Tuning a nanobody against a Paenibacillus EIIB domain

The surface this nanobody covers is a patch of strands and loops, edged by helices, on the PTS transporter subunit EIIB from Paenibacillus. The structures and outcomes here all come from computation, not from binding experiments.

Target: MNYDQLAKEILSRVGGIENVTSVVHCVTRLRFQLKDEGLAKTEELKNLSGVITVMQSGGQYQVVVGNEVPDVHKAITKIRKWSSDDEETLIPMTKKHPKETSSIVLLI

Starting nanobody: EVQLVESGGGLVQAGGSLRLFCAASGFTVSSYAIAWLRQAPGKRREWVALIAIDGETIYADSVKDRFTISRDNAKNTVSLQMNSLKPEDTAIYFCARYSRLRYDLWGQGTQVTVSS

This is the structural model for those sequences.
């Protein structure tokens, strides 16, 4: 319940879906690539229930949500799925996967 | 009873160091993200540091490189080492358990006062 609502509120405050190039996550953080970080409402995000803090590091806009970040990320991807070229593959790209036919068929 | 109890606060001169402790009872501290927050007079409570379940540590920019959060699983405690203290670090410091996208358990707080 809270994940879906939080996902919508985060997306609106990072400049909307159109401002997001990609989103992945680590242990506690959503990691956004934004077209324009100036559109993000950083202070509103820091005050949002479910957001611990916001950090900008390594060219990423990072929203710290804690150890339930996989559930928040899943809720974000229900709203819109972004392409993620190497996040689900560990293999050096020695072969061309048939990605062009079905990006939805992911190894998980 | 499930609780967090802070200790180690006090008065310290600017440039000094202080170590805060947060003792957990009724639950295992390594099963949750644990945070330190602080509230200065007339200001909103602000997040200071977090230690995640896997041990990742994250710090507010204002304390980065001066404060260190750590966890002692054998003693079921989290601590905050505070170095190079400034008068602006004066606040009541709270430890809190973070779960289900919120702080669901708070200590009573310990006062830290940094004199110039």
């Amino acid at each position: 319940m809270n994940y879906d609502q939080l996902a919508k509120e985060i997306l609106s405050r990072v400049g909307g879906i159109e401002n997001v190039t990609s989103v992945v996550h680590c242990v506690t953080r959503l990691r956004f690539q934004l077209k324009d970080e100036g559109l993000a409402k950083t202070e509103e995000l820091k005050n949002l229930s479910g957001v611990i803090t916001v950090m900008q590091s390594g060219g990423q806009y990072q929203v710290v949500v804690g150890n339930e970040v996989p559930d928040v990320h899943k809720a974000i991807t229900k709203i819109r799925k972004w392409s993620s070229d190497d996040e689900e593959t560990l293999i050096p790209m020695t072969k061309k996967h048939p990605k062009e036919t079905s990006s939805i068929v992911l190894l998980i | 009873e499930v609780q967090l109890v802070e200790s180690g606060g006090g008065l310290v001169q600017a440039g000094g160091s202080l170590r805060l402790f947060c003792a957990a009872s009724g639950f295992t501290v390594s099963s949750y993200a644990i945070a330190w927050l602080r509230q200065a007079p007339g200001k909103r409570r602000e997040w200071v540091a977090l230690i995640a379940i896997d041990g990742e540590t994250i710090y507010a920019d204002s304390v980065k490189d001066r404060f260190t959060i750590s966890r002692d699983n054998a003693k079921n405690t989290v601590s905050l080492q505070m170095n190079s203290l400034k008068p602006e670090d004066t606040a009541i410091y709270f430890c809190a358990r973070y779960s289900r996208l919120r702080y669901d358990l708070w200590g009573q707080g310990t006062q830290v006062t940094v004199s110039s």

Residues are numbered sequentially along each chain, without an antibody numbering scheme. Each round mutates the nanobody and compares it with the reference, the best design so far.

Round 1. What does Ile53Lys + Ile58Leu + Tyr59Met do in CDR2? Ile53 touches target Asn67 and hydrogen-bonds to it through the backbone, Ile58 rests on target Arg29, Met55 and Val64, and Tyr59 grazes Met55. Prediction: the effect is positive, and this becomes the reference. The new residues keep the same partners. Binder Leu50 gains target Thr28, while binder Tyr98 loses its hydrogen bond to Val65. These shifts do not explain the gain.

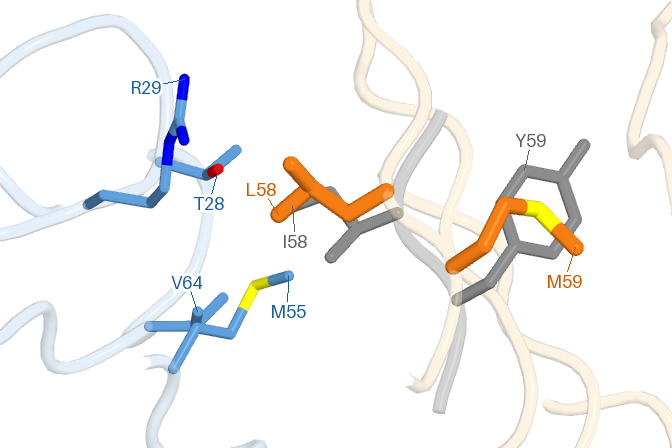
Ile58Leu and Tyr59Met near target Thr28, Arg29, Met55 and Val64, with old side chains gray, new ones orange and target residues blue. The close-ups each come from a single predicted structure, whose polar contacts are dashed; only those that persist from model to model count as bonds in the text.

Round 2. How does Leu58Thr + Tyr98Val fare? Leu58 lies against target Arg29, Met55 and Val64. Tyr98, in CDR3, touches target Ile52 and Gly66 and hydrogen-bonds to the Gly50 backbone. Prediction: the effect is strongly negative. No reliable binding pose emerges. Shortening both side chains probably removes too much packing, though their shares cannot be separated.

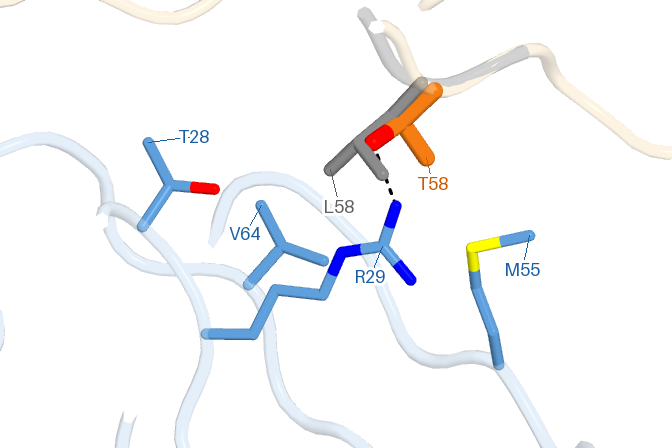
Leu58Thr with target Thr28, Arg29, Met55 and Val64.

Round 3. What about Leu50Glu + Tyr98Glu? Leu50, in CDR2, touches target Thr28 and shares Ile52 with Tyr98. Prediction: a large negative effect, again without a trustworthy pose. Two carboxylates would have to shed water beside a nonpolar isoleucine, which is likely costly.

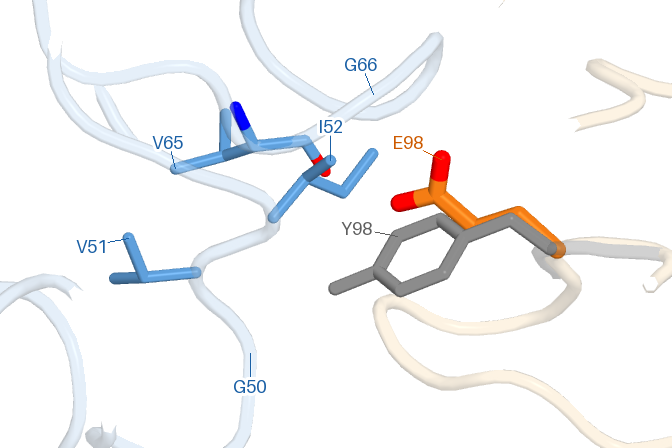
Tyr98Glu, overlaid on the reference pose, with target Gly50, Val51, Ile52, Val65 and Gly66.

Round 4. What follows from Ala33Leu + Arg102Ser? Ala33, in CDR1, only brushes target Asn67, and Arg102, in CDR3, has no stable partner. Prediction: the effect is positive, and both mutations enter the reference. Leu33 reaches target Ile52 and Gly66, although binder Leu50 lets go of Thr28 and binder Tyr98 of Gly66. Ser102 remains uninvolved. Leucine plausibly fills space that alanine leaves empty, but neither mutation is tested alone.

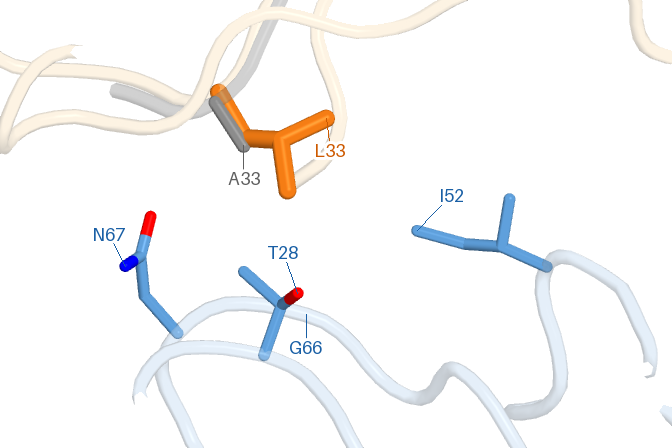
Ala33Leu with target Thr28, Ile52, Gly66 and Asn67.

Round 5. Where does Ala52Leu + Glu56Leu + Tyr98Lys lead? In CDR2, Ala52 skims target Val27, Thr28 and Asn67, while Glu56 hydrogen-bonds to Thr28 and forms a salt bridge with Arg29. Tyr98 holds target Gly50 and Ile52. Prediction: the effect is sharply negative. Leu52 meets target Thr28, Leu56 meets Ile108 and Lys98 keeps only Ile52. Binder Leu33 loses its packing, and binder Lys53 its hydrogen bond. The new nonpolar contacts seem a poor trade for the lost polar bonds.

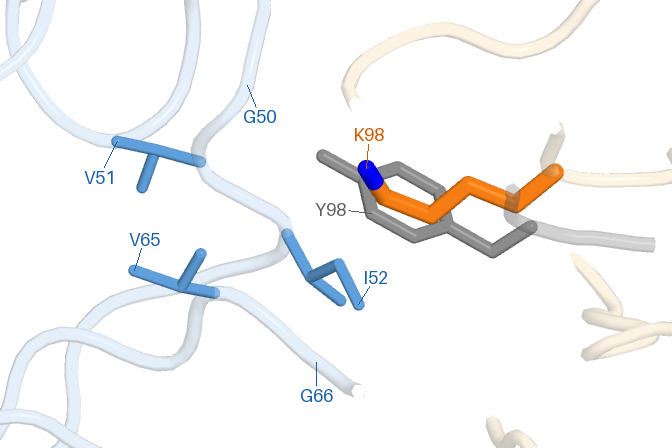
Tyr98Lys with target Gly50, Val51, Ile52, Val65 and Gly66.

Round 6. What does Tyr98Glu do by itself? The tyrosine leans on target Ile52 and bonds to the Gly50 backbone. Prediction: here the effect is negative. Glu98 makes only glancing contacts. Binder Lys53 and Leu101 lose their hydrogen bonds to target Asn67 and Gly50, though Leu101 gains one to Glu68. Glutamate probably cannot replace the ring's packing, and when charged it has no hydrogen to offer a backbone carbonyl.

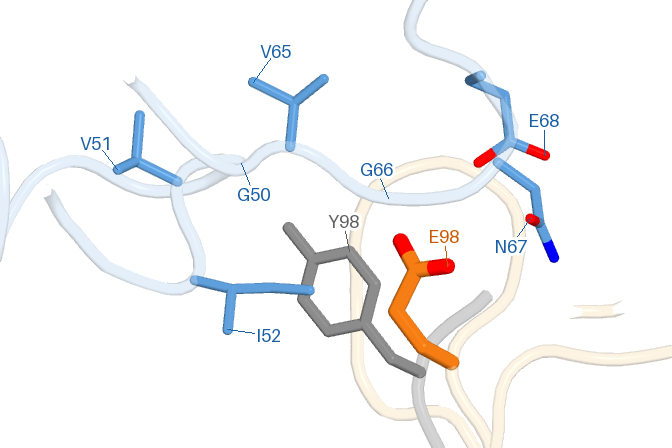
Tyr98Glu with target Gly50, Val51, Ile52 and Val65 through Glu68.

Round 7. How does Glu56Arg + Tyr98Arg + Tyr103His compare? Glu56 pairs with target Thr28 and Arg29, Tyr98 with Gly50 and Ile52, and Tyr103 in CDR3 hardly reaches Ile52. Prediction: the three together have a negative effect. Arg98 keeps Ile52 and hydrogen-bonds to the target backbone at Ser49, Gly50 and Val65. Arg56 lies against target Val27 and Ile108, His103 has no steady partner, and CDR3 loses contact with target Met1. Trading the salt bridge for a like charge near Arg29 may outweigh the added hydrogen bonds.

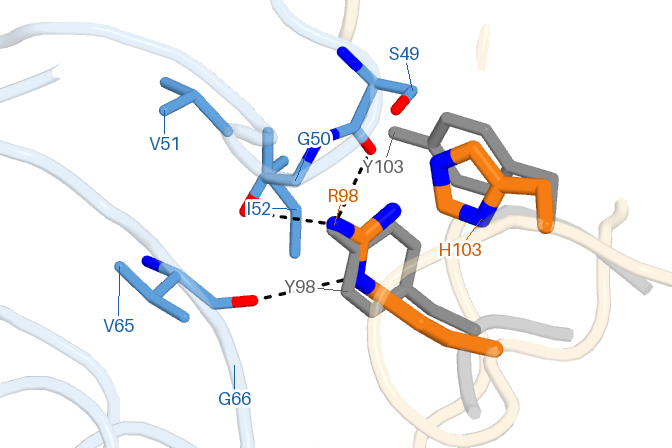
Tyr98Arg and Tyr103His with target Ser49 through Ile52, Val65 and Gly66.

Round 8. What happens with Tyr98Trp? Again the outgoing ring touches target Ile52 and bonds to Gly50. Prediction: the effect is positive, so Trp98 joins the reference. It spreads across target Gly50, Val51, Ile52 and Val65 and hydrogen-bonds to the Val65 backbone, while binder Leu101 gives up its backbone bond to Gly50. The indole likely suits this site because it combines a broad nonpolar face with a hydrogen-bond donor.

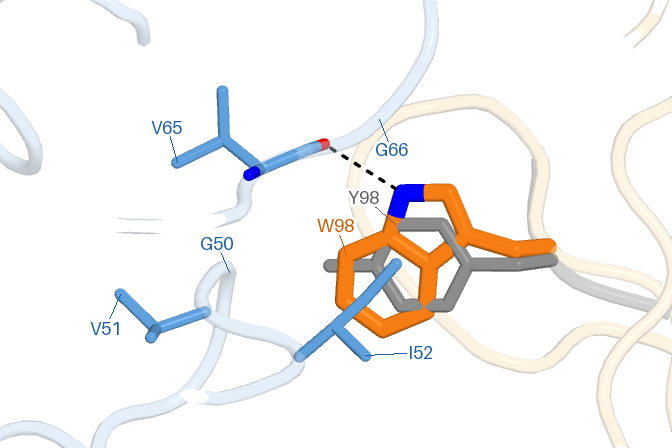
Tyr98Trp with target Gly50, Val51, Ile52, Val65 and Gly66.

Round 9. What comes of Lys53Ile + Trp98Tyr, which restores two starting residues? Lys53 contacts target Asn67, and Trp98 covers Gly50 through Ile52 plus Val65. Prediction: the effect is negative. Ile53 keeps the Asn67 contacts, but Tyr98 returns to just Gly50 and Ile52, and binder Leu58 slips off Met55. Given round 8, the smaller ring is the likelier cause.

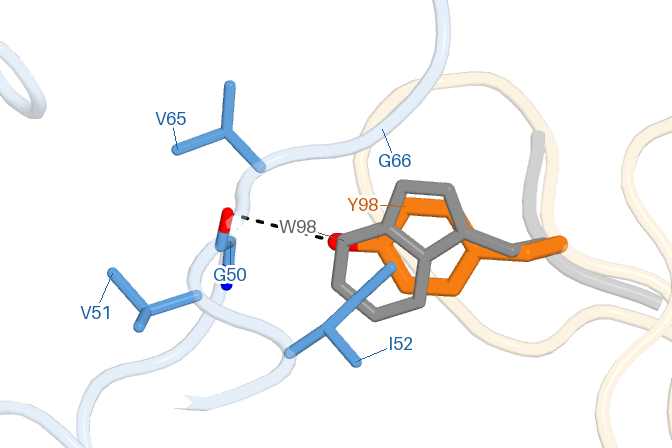
Trp98Tyr with target Gly50, Val51, Ile52, Val65 and Gly66.

Round 10. Does Arg100Lys matter? This CDR3 arginine makes a backbone hydrogen bond to target Glu68. Prediction: the effect is neutral, and the reference keeps arginine. Lys100 retains the bond and also touches target Met1. A main-chain bond presumably cares little which basic side chain is attached.

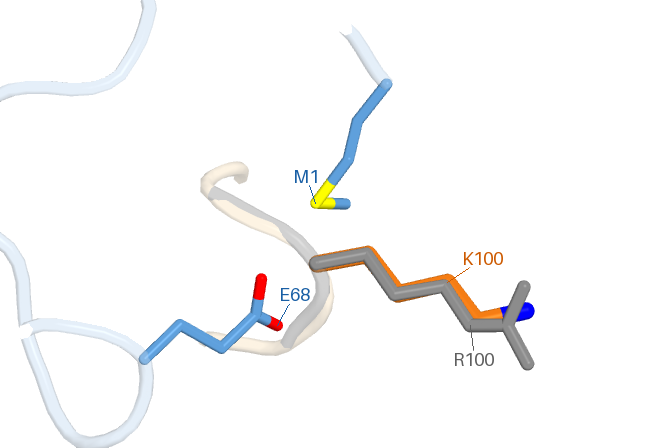
Arg100Lys with target Met1 and Glu68.

Round 11. What does Leu58Glu bring? The leucine sits on target Arg29, Met55 and Val64. Prediction: its replacement has a negative effect. Glu58 forms a salt bridge with Arg29 but loses the packing, and binder Glu56 loses its hydrogen bond to Thr28. Framework Trp47 picks up target Met55, and binder Leu101 regains its Gly50 bond. Nonpolar cover appears more valuable here than another ion pair.

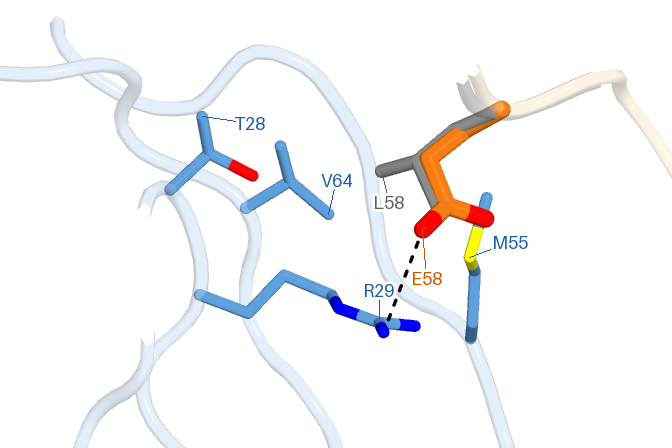
Leu58Glu with target Thr28, Arg29, Met55 and Val64.

Round 12. And Leu58Asp, a shorter acid in place of the same leucine? Prediction: this effect is also negative. Asp58 pairs with target Arg29 and touches Met55, but leaves Val64. Binder Glu56 and Lys53 lose hydrogen bonds, and binder Leu33 leaves Gly66. Both acids may crowd Glu56, which already serves Arg29.

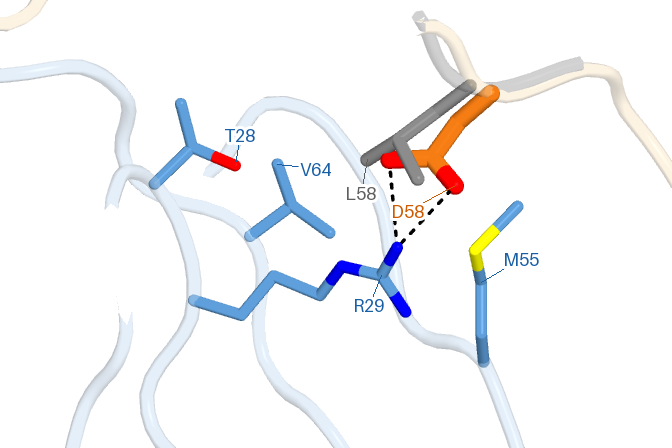
Leu58Asp with target Thr28, Arg29, Met55 and Val64.

Round 13. What changes with Ser99Tyr in CDR3? The serine makes only passing contact with target Glu68. Prediction: the effect is negligible, and serine stays. Tyr99 engages Glu68 no more closely, suggesting that its ring finds nothing to cover.

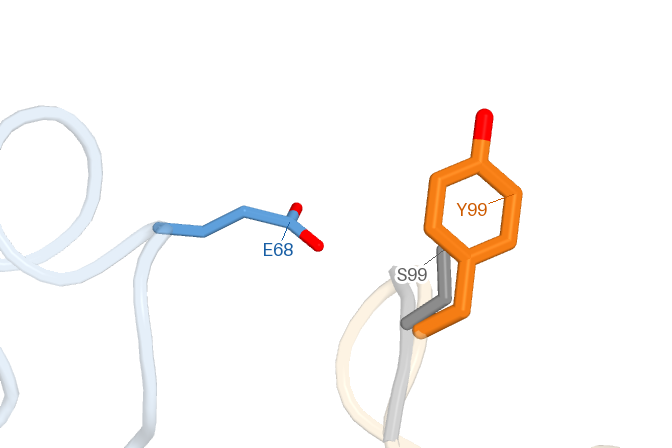
Ser99Tyr with target Glu68.

Round 14. How does Leu50Glu + Leu101Ile turn out? Leu50 touches target Ile52, while Leu101 in CDR3 nestles among target Met1, Tyr3, Leu6 and Glu68. Prediction: the negative effect is large. Glu50 trades Ile52 for a hydrogen bond to Thr28. Ile101 touches Met1 and Gly50 and makes backbone bonds to Ser49 and Gly50, but leaves Tyr3, Leu6 and Glu68. Binder Glu56 and Trp98 lose their bonds to Thr28 and Val65. Lost nonpolar packing at either mutated site could be responsible.

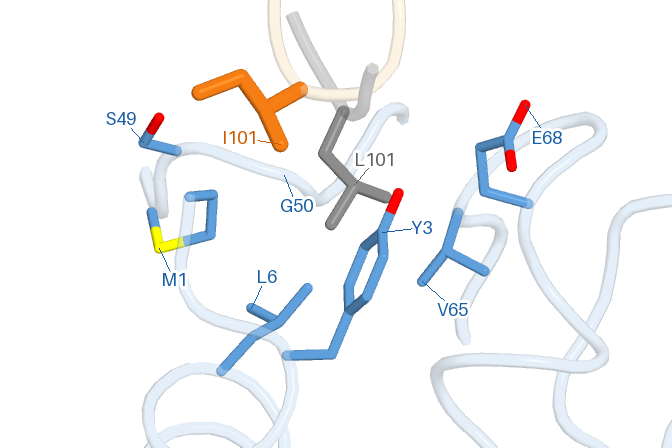
Leu101Ile with target Met1, Tyr3, Leu6, Ser49, Gly50, Val65 and Glu68.

Round 15. What is the result of Asp54Gly + Leu58Ile? Asp54, in CDR2, touches target Val27, and Leu58 spans Arg29, Met55 and Val64. Prediction: the effect is about neutral, so neither is kept. Gly54 has no lasting contact, and Ile58 holds Arg29 and Met55 without Val64. The Val27 contact looks dispensable, and isoleucine seems an adequate substitute.

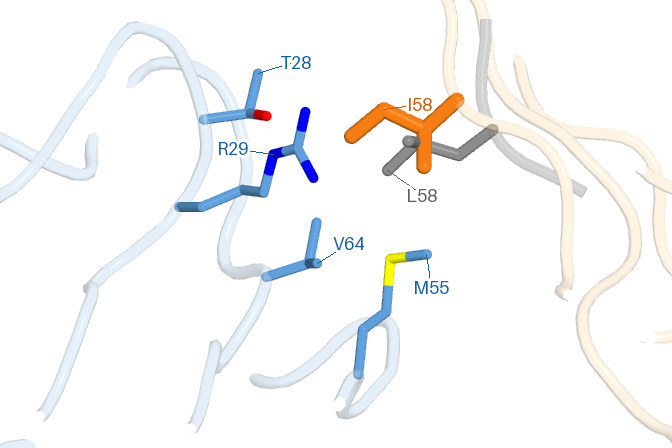
Leu58Ile with target Thr28, Arg29, Met55 and Val64.

Round 16. What about Leu50Met + Leu58Phe? Leu50 rests on target Ile52, and Leu58 on Arg29, Met55 and Val64. Prediction: there is no clear effect, and the reference stands. Met50 keeps Ile52 and takes over Val64, while Phe58 covers Arg29 and Met55. Binder Leu33, Lys53 and Asp54 each lose an interaction. The two nonpolar replacements apparently cover much the same ground between them.

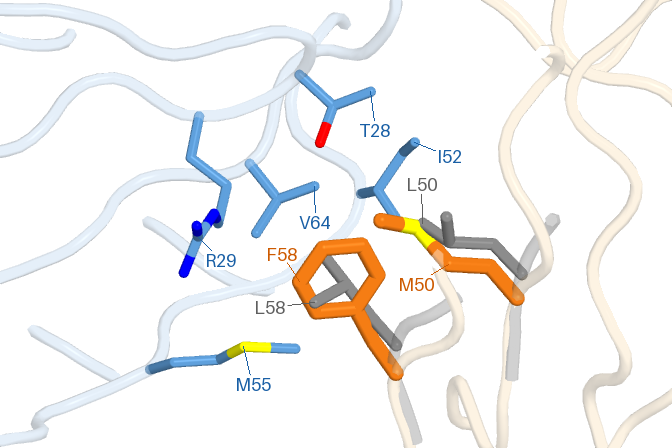
Leu58Phe and Leu50Met with target Thr28, Arg29, Ile52, Met55 and Val64.

The best design is the one from round 8, carrying Ala33Leu + Ile53Lys + Ile58Leu + Tyr59Met + Tyr98Trp + Arg102Ser. Its predicted binding is far better than the starting nanobody's, and its interface is modelled with confidence.

Final nanobody: EVQLVESGGGLVQAGGSLRLFCAASGFTVSSYLIAWLRQAPGKRREWVALIAKDGETLMADSVKDRFTISRDNAKNTVSLQMNSLKPEDTAIYFCARWSRLSYDLWGQGTQVTVSS

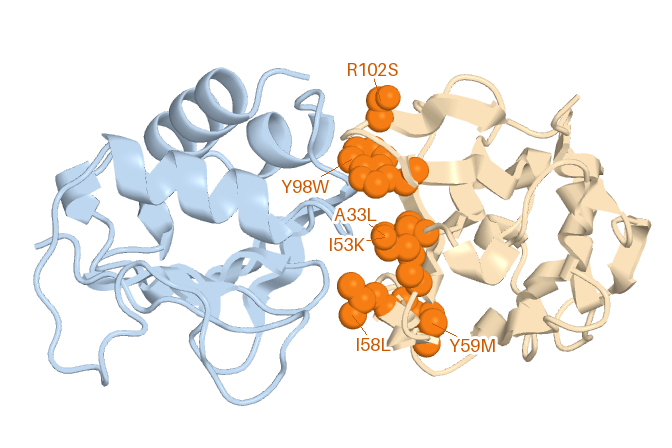
The final complex, with the target pale blue, the nanobody pale orange and side chains that differ from the start as orange spheres.

So what does this target want? The predictions favor nonpolar cover around its Ile52, supplied by binder Leu33, Trp47, Leu50 and Trp98. The clearest evidence is at binder position 98, where tryptophan beats tyrosine and tyrosine beats glutamate. Binder position 58 favors a sizable hydrophobic residue over target Arg29 and Met55: leucine serves, and isoleucine or phenylalanine is tolerated alongside other mutations.

The predictions also favor keeping binder Glu56 opposite target Thr28 and Arg29, and binder Leu101 against Tyr3 and Leu6, though neither is mutated alone. Binder positions 53 and 100 hydrogen-bond through the backbone and, like 54 and 99, appear more forgiving.

What the predictions disfavor is an acid at binder position 58 or 98, and probably at 50, or shrinking 58 and 98 together. On this surface, a new salt bridge or hydrogen bond is not expected to pay for the packing it displaces.